# Reading a nanobody interface on a DUF370 domain, one mutation at a time

Our target was a DUF370 domain-containing protein from Bacillota; the sequence shown may be one domain of it.

Target sequence: MFLHLGNDKLVPLREVIALFDLTETNAALNNDFLQMAKEAGFMIELTDEPVSCVITDKTIYLSPVSCGTLKARAEKRSWGM

The binder was a nanobody, a single antibody domain that makes most of its contacts through three loops, CDR1 to CDR3.

Starting binder sequence: EVQLVESGGGVVQPGGSLRLSCVASRITFSLAFMAWYRQTPGNQRDWLATIMKGGRTNYADSVKGRFTVSRDNAKNTVYLQMNSLRPEDTALYYCRDKINGYWGQGTLVTVSS

Predicted complex (target, then binder):
């Protein structure tokens, strides 16, 4: 089972640890965390204007797909009620 | 609530080795992005090393080749192996969950003859 992150990027859903909404000003993530991940080479930027951050066990992705859409994709079946 | 507990600090002679542990008592996010820092009196906490859940690491230049960060995911534990210790490595050592922002209370390392 894979999660589509936009820009033709698929990641195994089992490797996804967390999803964060980058449009929130008071999110748990801050510029220090993102800067550290970028400088360490752990980050892949899928777009110049990301709206979400996807944390996997290996890589941190900045994605053009909203956190809400990614959550729905990950939880797919529960919402077909 | 998440608690991070560092241990393994103590007194060691110059040139010695010490292994620090950071144990999470309760984690909902499984320690995905963890870091080690140290602090001397009157100074800011200095970043030393970072480790991802998958084992990718990064080090500050000041400790490359002497310090090694590792993890045991089954035990929710991150380690800092410190070799070739010097008096300037004397500090309070902290682990941090960089995603959730939690700090431990620190463990003291003293390097002296």
């Amino acid at each position: 089972m894979f999660l589509h992150l936009g820009n033709d990027k698929l990641v195994p859903l089992r490797e996804v640890i967390a999803l964060f909404d980058l449009t929130e000003t008071n999110a748990a993530l801050n510029n220090d965390f993102l800067q550290m991940a970028k400088e360490a080479g752990f980050m892949i930027e899928l777009t110049d204007e990301p709206v979400s951050c996807v944390i996997t066990d290996k890589t941190i992705y900045l994605s053009p797909v909203s956190c809400g859409t990614l959550k729905a994709r990950a939880e797919k079946r529960s919402w077909g009620m | 609530e998440v608690q991070l507990v560092e241990s393994g600090g103590g007194v060691v002679q110059p040139g010695g080795s010490l292994r620090l542990s950071c144990v999470a008592s309760r984690i909902t996010f499984s320690l995905a992005f963890m870091a080690w820092y140290r602090q001397t009196p009157g100074n800011q906490r200095d970043w030393l090393a970072t480790i991802m859940k998958g084992g990718r690491t990064n080090y500050a230049d000041s400790v490359k080749g002497r310090f090694t960060v590792s993890r045991d995911n089954a035990k929710n534990t991150v380690y800092l192996q410190m070799n070739s210790l010097r008096p300037e490595d004397t500090a309070l050592y902290y682990c941090r969950d960089k995603i959730n922002g939690y700090w431990g209370q620190g463990t003291l390392v003293t390097v002296s003859s």

Both chains were numbered sequentially as shown. Everything said here about binding comes from computed structures and computed outcomes; nothing was measured.

The target site was largely greasy. Helix residues L29, F33, M36 and A40 lay near strand residues I17, A18, F20, I55 and I60, with F42 on a loop. Polar features broke this up: acidic D32 and E39 on the helices, D57 and K58 on a loop, and T56 and T59 on strands.

In the starting model, the binder's F33 and I99 filled the greasy centre, K98 paired with the target's D32, and CDR2 ran along the F42 and D57–T59 region. That was our first lead.

## 1. S to G at position 30, F to Y at position 33

This variant combined S to G at position 30 with F to Y at position 33, both in CDR1, and its predicted affinity was far lower. The current lead stayed. Before, the binder's S30 only brushed the target's I17, while its F33 sat among F33, M36, A37, F42 and I60. Afterwards the model found no reliable placement. Tyrosine's added hydroxyl may have suited that greasy pocket poorly, but the two mutations were not separated.

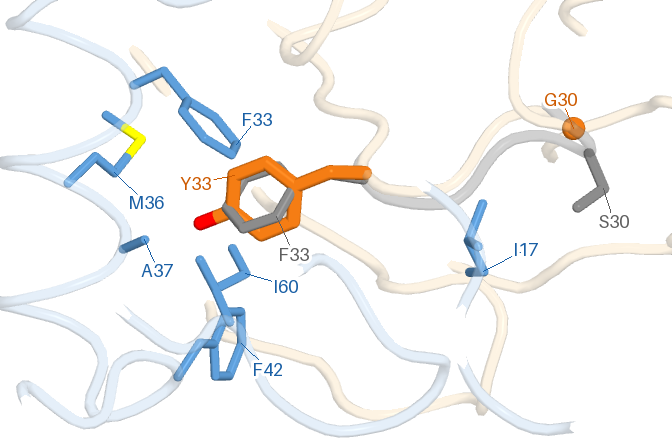
Close-up of F33Y and S30G, with the old side chains gray, the new ones orange and the target's I17, F33, M36, A37, F42 and I60 blue. Dashes in these pictures mark polar contacts in a single prediction; a bond that most other predictions lack is treated as absent in the text.

## 2. R to A at position 56

With R to A at position 56, in CDR2, the variant was far inferior by the score, and the current lead was kept. The binder's R56 had reached the backbone of the target's G41 and K58 through hydrogen bonds, bonded to T59 as well, and lain against F42 and K58. No dependable pose remained with A56. A likely reason is that alanine's short, nonpolar side chain cannot make those hydrogen bonds.

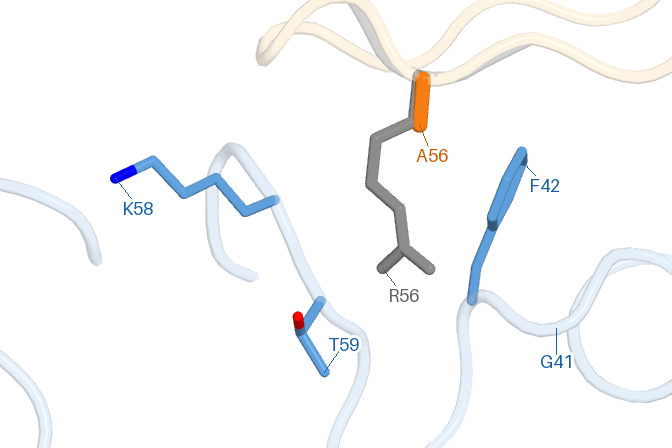
Close-up of R56A, laid onto the earlier design's pose, with the target's G41, F42, K58 and T59.

## 3. F to M at position 33, R to I at position 56

Here F to M at position 33 came with R to I at position 56, and the pair was predicted to diminish binding severely. The lead did not change. The binder's F33 gave up its aromatic ring in the greasy pocket, and R56 its polar reach to G41, K58 and T59. The modelled complex was no longer trustworthy, so the new contacts could not be read. Isoleucine cannot hydrogen-bond through its side chain, which may have contributed; the share due to methionine is unknown.

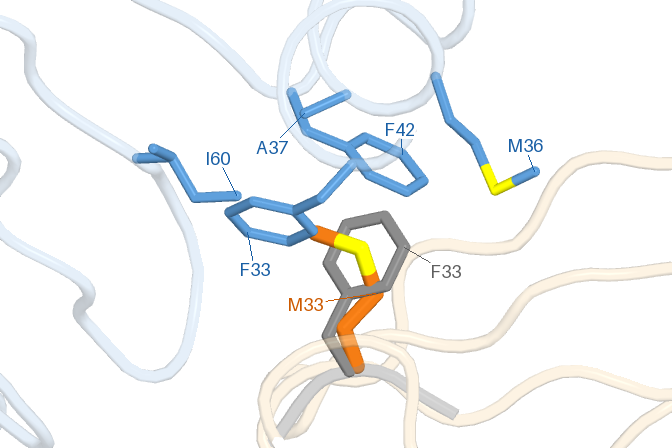
Close-up of F33M, laid onto the earlier design's pose, with the target's F33, M36, A37, F42 and I60.

## 4. F to R at position 29, I to Y at position 99

F to R at position 29 in CDR1 and I to Y at position 99 in CDR3 together brought a large predicted loss, so the current lead survived. The binder's F29 had hardly met the target's I17, whereas its I99 was buried against F20, F33 and I55. Neither new side chain could be placed with confidence. The larger, more polar tyrosine may have fitted that greasy patch badly, though arginine was changed in at the same time.

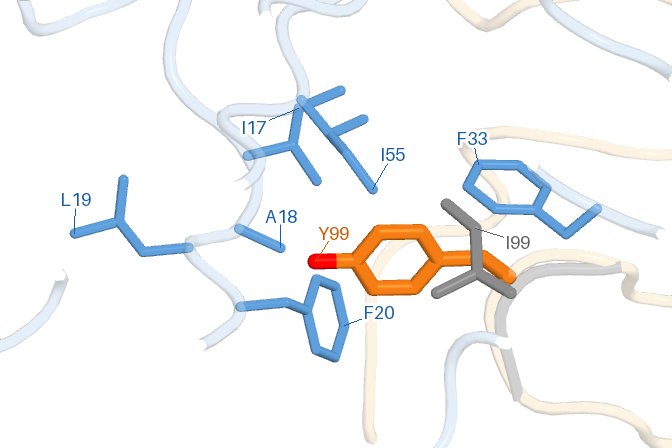
Close-up of I99Y, laid onto the earlier design's pose, with the target's I17, A18, L19, F20, F33 and I55.

## 5. F to L at position 33, K to F at position 98

This variant carried F to L at position 33 and K to F at position 98, in CDR3. It was superior by the score and became the current lead. The binder's L33 touched less than F33 had, keeping the target's F33 and F42 but losing M36, A37 and I60. Meanwhile F98 gave up the salt bridge from K98 to D32, and lay against D32, F33 and M36. An aromatic side chain plausibly suited the greasy F33 and M36, but the gain belongs to the pair.

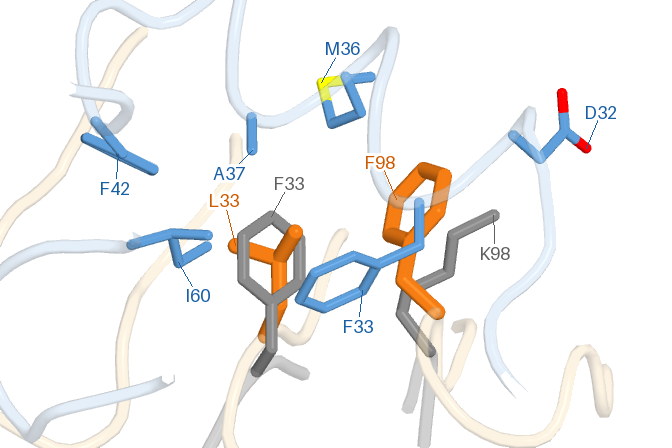
Close-up of F33L and K98F, with the target's D32, F33, M36, A37, F42 and I60.

## 6. R to N at position 56

R to N at position 56 lowered the predicted affinity, and the lead of L33 and F98 stood. The binder's N56 still met F42 and bonded to the backbone of K58, but the hydrogen bonds to G41 and T59 were gone. Elsewhere, the binder's R96 lost its salt bridge with the target's D32, F98 lost D32, and I99 lost F33. Asparagine is shorter than arginine, which may explain the reduced reach at this position.

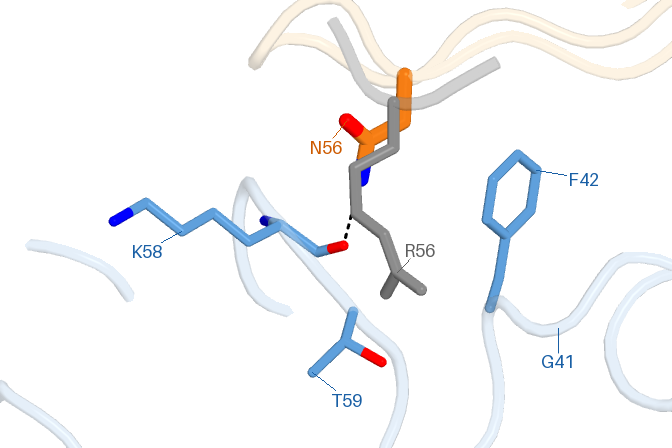
Close-up of R56N, with the target's G41, F42, K58 and T59.

## 7. G to N at position 101

For G to N at position 101, in CDR3, the score showed a predicted gain, and the variant became the current lead. The binder's G101 had no lasting contact with the target; N101 grazed the target's N30. Two polar side chains may be compatible neighbours, but so faint a touch leaves most of the improvement unexplained.

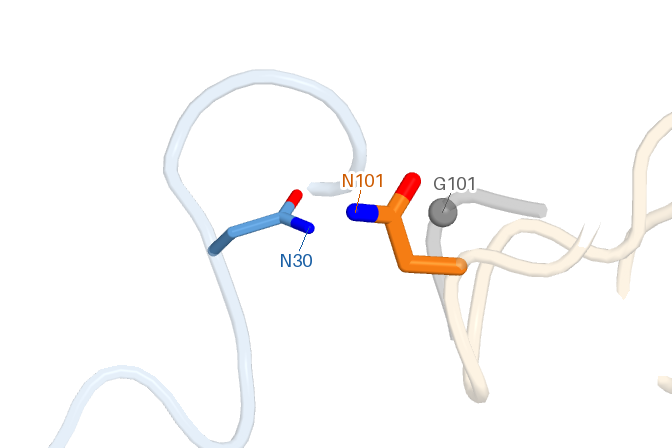
Close-up of G101N, with the target's N30.

## 8. G to Y at position 54

G to Y at position 54, in CDR2, was predicted to weaken binding drastically; the current lead remained. The binder's G54 had joined the target's D57 backbone to backbone, a hydrogen bond that needs no side chain. With Y54, the prediction offered no credible pose. Tyrosine's bulk was probably hard to accommodate where glycine had brought the two backbones together.

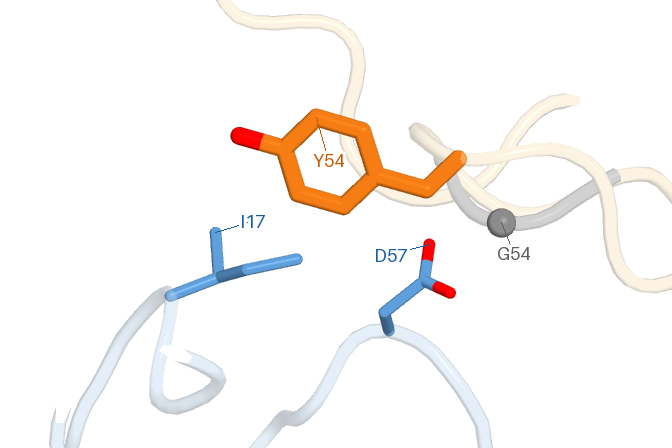
Close-up of G54Y, with the target's I17 and D57.

## 9. R to K at position 56, T to V at position 57

Paired in one variant, R to K at position 56 and T to V at position 57 were far inferior by the score. The current lead held. The binder's R56 had been bonded to G41, K58 and T59, while T57 merely skimmed F42. The complex could not be modelled reliably afterwards. Lysine keeps the positive charge, so charge alone apparently did not preserve the interface, although the neighbouring valine clouds that reading.

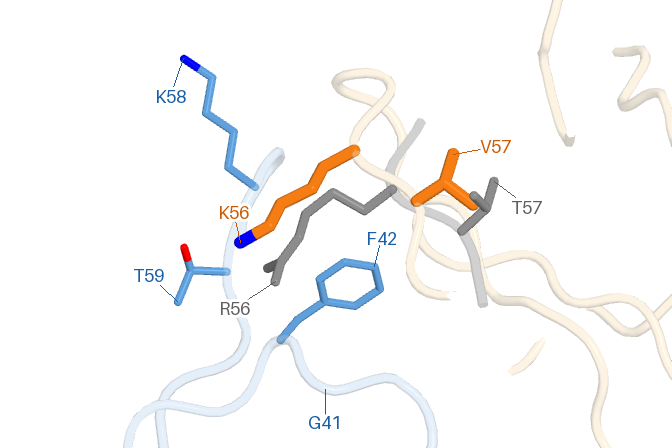
Close-up of R56K and T57V, with the target's G41, F42, K58 and T59.

## 10. N to L at position 101

N to L at position 101 gave a predicted loss, and N101 stayed in the lead. The binder's N101 had made only light contact with the target's N30, and L101 made no steady contact at all. A greasy leucine may be a poorer match for polar N30, though the contact at stake was small.

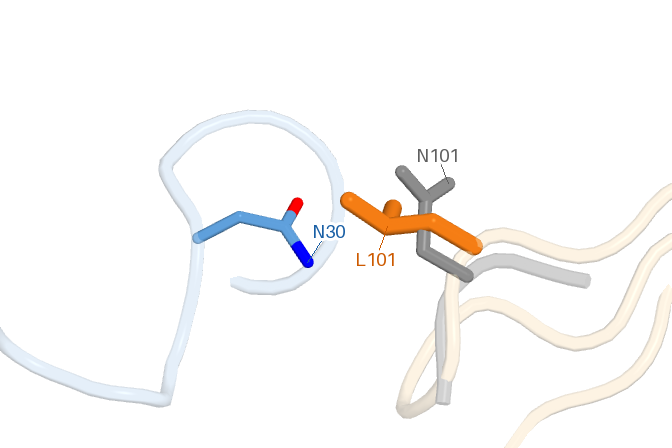
Close-up of N101L, with the target's N30.

## 11. N to G at position 58

N to G at position 58, in CDR2, raised the predicted affinity, and the variant became the current lead. The binder's N58 had rested on the target's A40; G58 only skirted A40 and F42. Nearby, the binder's W47 gained E39 and A40, and M52 gained D57. There were costs: L33 lost F42, R56 lost its bond to T59, and F98 lost D32. Perhaps the smaller glycine left room for W47 to settle against A40.

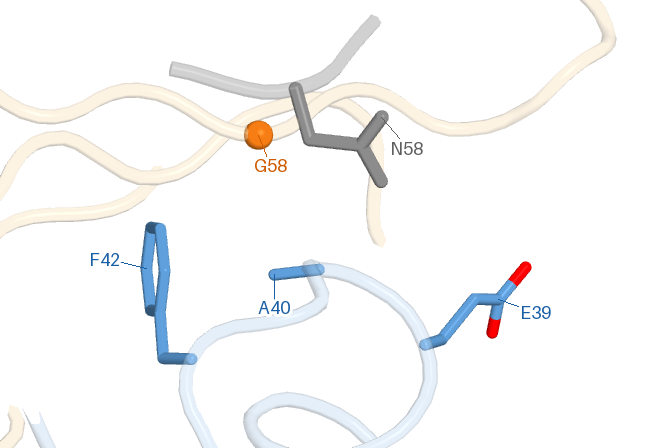
Close-up of N58G, with the target's E39, A40 and F42.

## 12. L to Y at position 33

L to Y at position 33 was predicted to diminish binding, so the current lead kept L33. By contact count alone, this is surprising. The binder's L33 had met only the target's F33, while Y33 reached F33, F42, I55 and I60 and bonded to the backbone of T56. I99 also gained I17. However, the binder's M52 lost D57, T59 and I60. The bulkier tyrosine may have disturbed M52, outweighing its own new contacts.

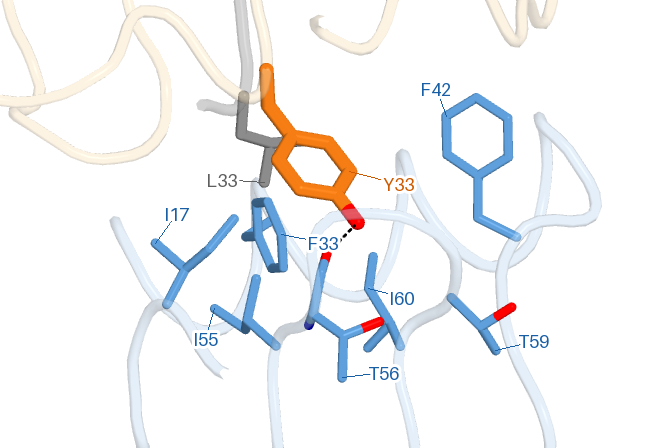
Close-up of L33Y, with the target's I17, F33, F42, I55, T56, T59 and I60.

## 13. G to Y at position 58

G to Y at position 58 produced a large predicted loss, leaving the current lead in place. The binder's G58 had made slight contact with A40 and F42 on the target. Once Y58 was present, no convincing pose emerged. Bulk is the likely difficulty, in keeping with the earlier gain from a smaller residue here.

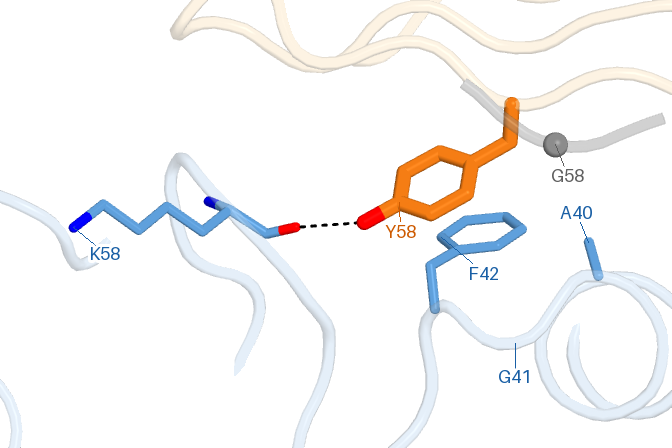
Close-up of G58Y, with the target's A40, G41, F42 and K58.

## 14. F to I at position 29, R to N at position 56

F to I at position 29 joined R to N at position 56, and this time the variant was predicted to boost binding. It became the current lead. Position 29 had no steady target contact before or after. The binder's N56 kept F42 and the hydrogen bond to the backbone of K58, lost the one to G41, and gained packing against K58. Elsewhere, Y37 gained a hydrogen bond to D32, and I99 reached I17. The same asparagine had been inferior earlier, in a different background, so the contacts cannot say whether I29, the altered surroundings or both made the difference.

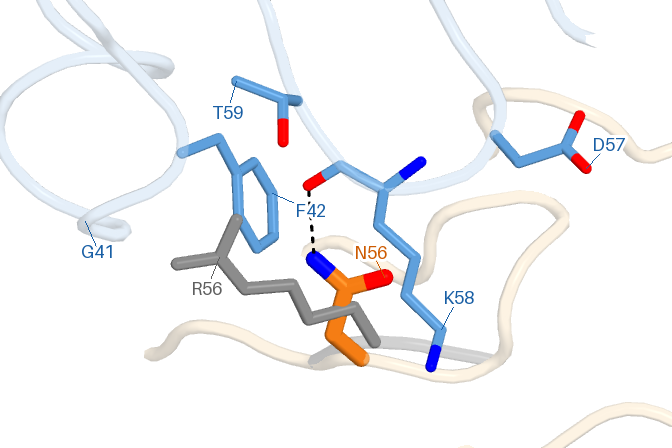
Close-up of R56N, with the target's G41, F42, D57, K58 and T59.

## 15. A to F at position 32, M to S at position 52

A to F at position 32 and M to S at position 52 together cut the predicted affinity sharply, and the lead was unchanged. The binder's A32 had fitted against I17, and M52 had spanned F42, D57, K58, T59 and I60. No pose could be trusted afterwards. Serine is smaller and more polar than methionine, so it probably could not replace that broad contact; phenylalanine's part is unresolved.

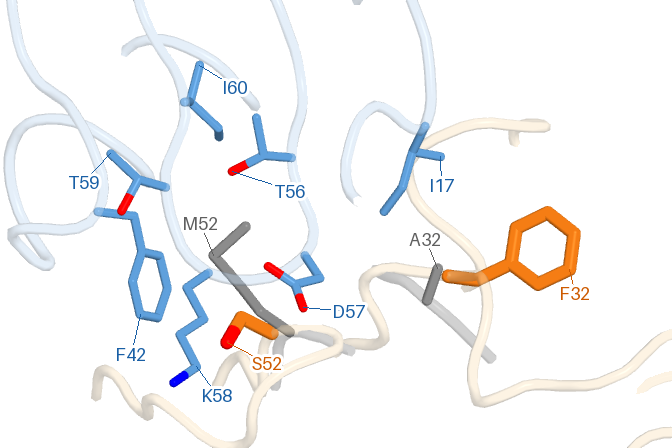
Close-up of M52S and A32F, with the target's I17, F42, T56, D57, K58, T59 and I60.

## 16. L to F at position 33, F to K at position 98

L to F at position 33 with F to K at position 98 was far inferior by the score, and the current lead stayed. These were the starting residues, restored in a changed background. The binder's L33 had met the target's F33 and I55, and F98 had covered F33 and M36. The restored pair gave no reliable pose. Charged lysine may suit F33 and M36 less well than phenylalanine, but the contacts do not explain why this pair had been tolerated at the start.

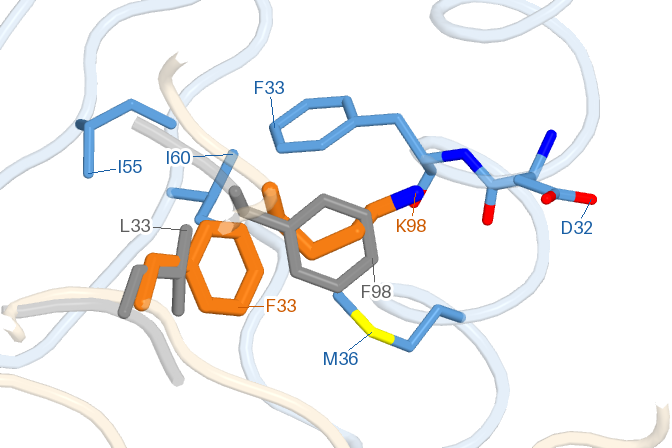
Close-up of L33F and F98K, with the target's D32, F33, M36, I55 and I60.

## 17. T to F at position 50, I to D at position 99

T to F at position 50, in CDR2, and I to D at position 99 were together predicted to reduce binding greatly, so the current lead was retained. The binder's T50 had touched M36 and F42, and I99 had sat against I17 and I55. The model could not place the variant securely. A negative charge beside two isoleucines is a plausible cause, though the bulkier F50 may also have contributed.

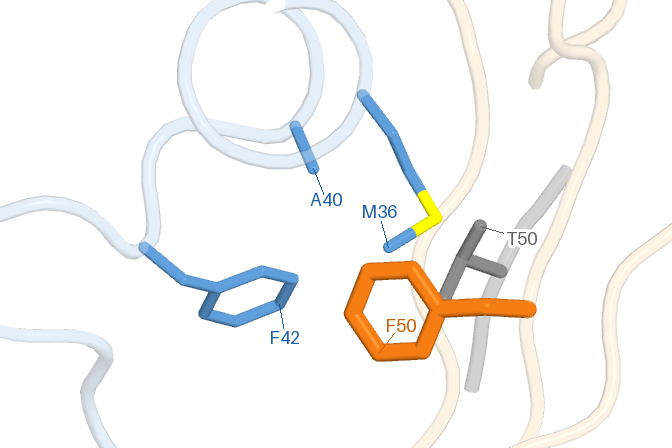
Close-up of T50F, with the target's M36, A40 and F42.

## The overall best and what this target wants

The overall best was variant 14, with a large predicted gain over the starting design. It differed at six positions: I29, L33, N56, G58, F98 and N101.

Final binder sequence: EVQLVESGGGVVQPGGSLRLSCVASRITISLALMAWYRQTPGNQRDWLATIMKGGNTGYADSVKGRFTVSRDNAKNTVYLQMNSLRPEDTALYYCRDFINNYWGQGTLVTVSS

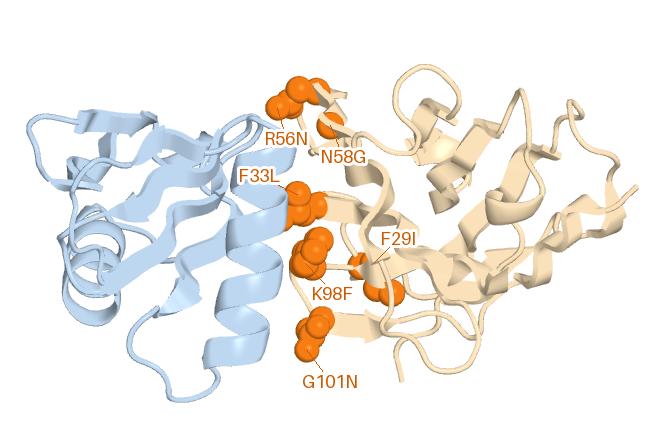
The whole final complex, with the target pale blue, the binder pale orange and the side chains that differ from the start shown as orange spheres.

For the greasy centre, the predictions favored nonpolar side chains: L33 and F98 against the target's F33, and I99 against I17 and I55. Tyrosine at position 33 was inferior to leucine when tested alone. The case for F98 rests on paired mutations, as does the case against tyrosine or aspartate at position 99.

Along CDR2, they favored M52 spanning F42 to I60, G54 meeting D57 through its backbone, and small G58 beside W47. Tyrosine at 54 or 58 was best avoided. Position 56 favored a side chain able to hydrogen-bond to the backbone of K58: arginine early on, asparagine in the final background. Alanine failed there in the predictions.

Around acidic D32, the final model used R96 and Y37, without K98. At the edge, N101 was favored over both glycine and leucine, and in the final model it lay against L29. The broad lesson, still a prediction, is to match greasy with greasy, keep polar reach for the loop backbone, and leave bulk out of the tight stretches of CDR2.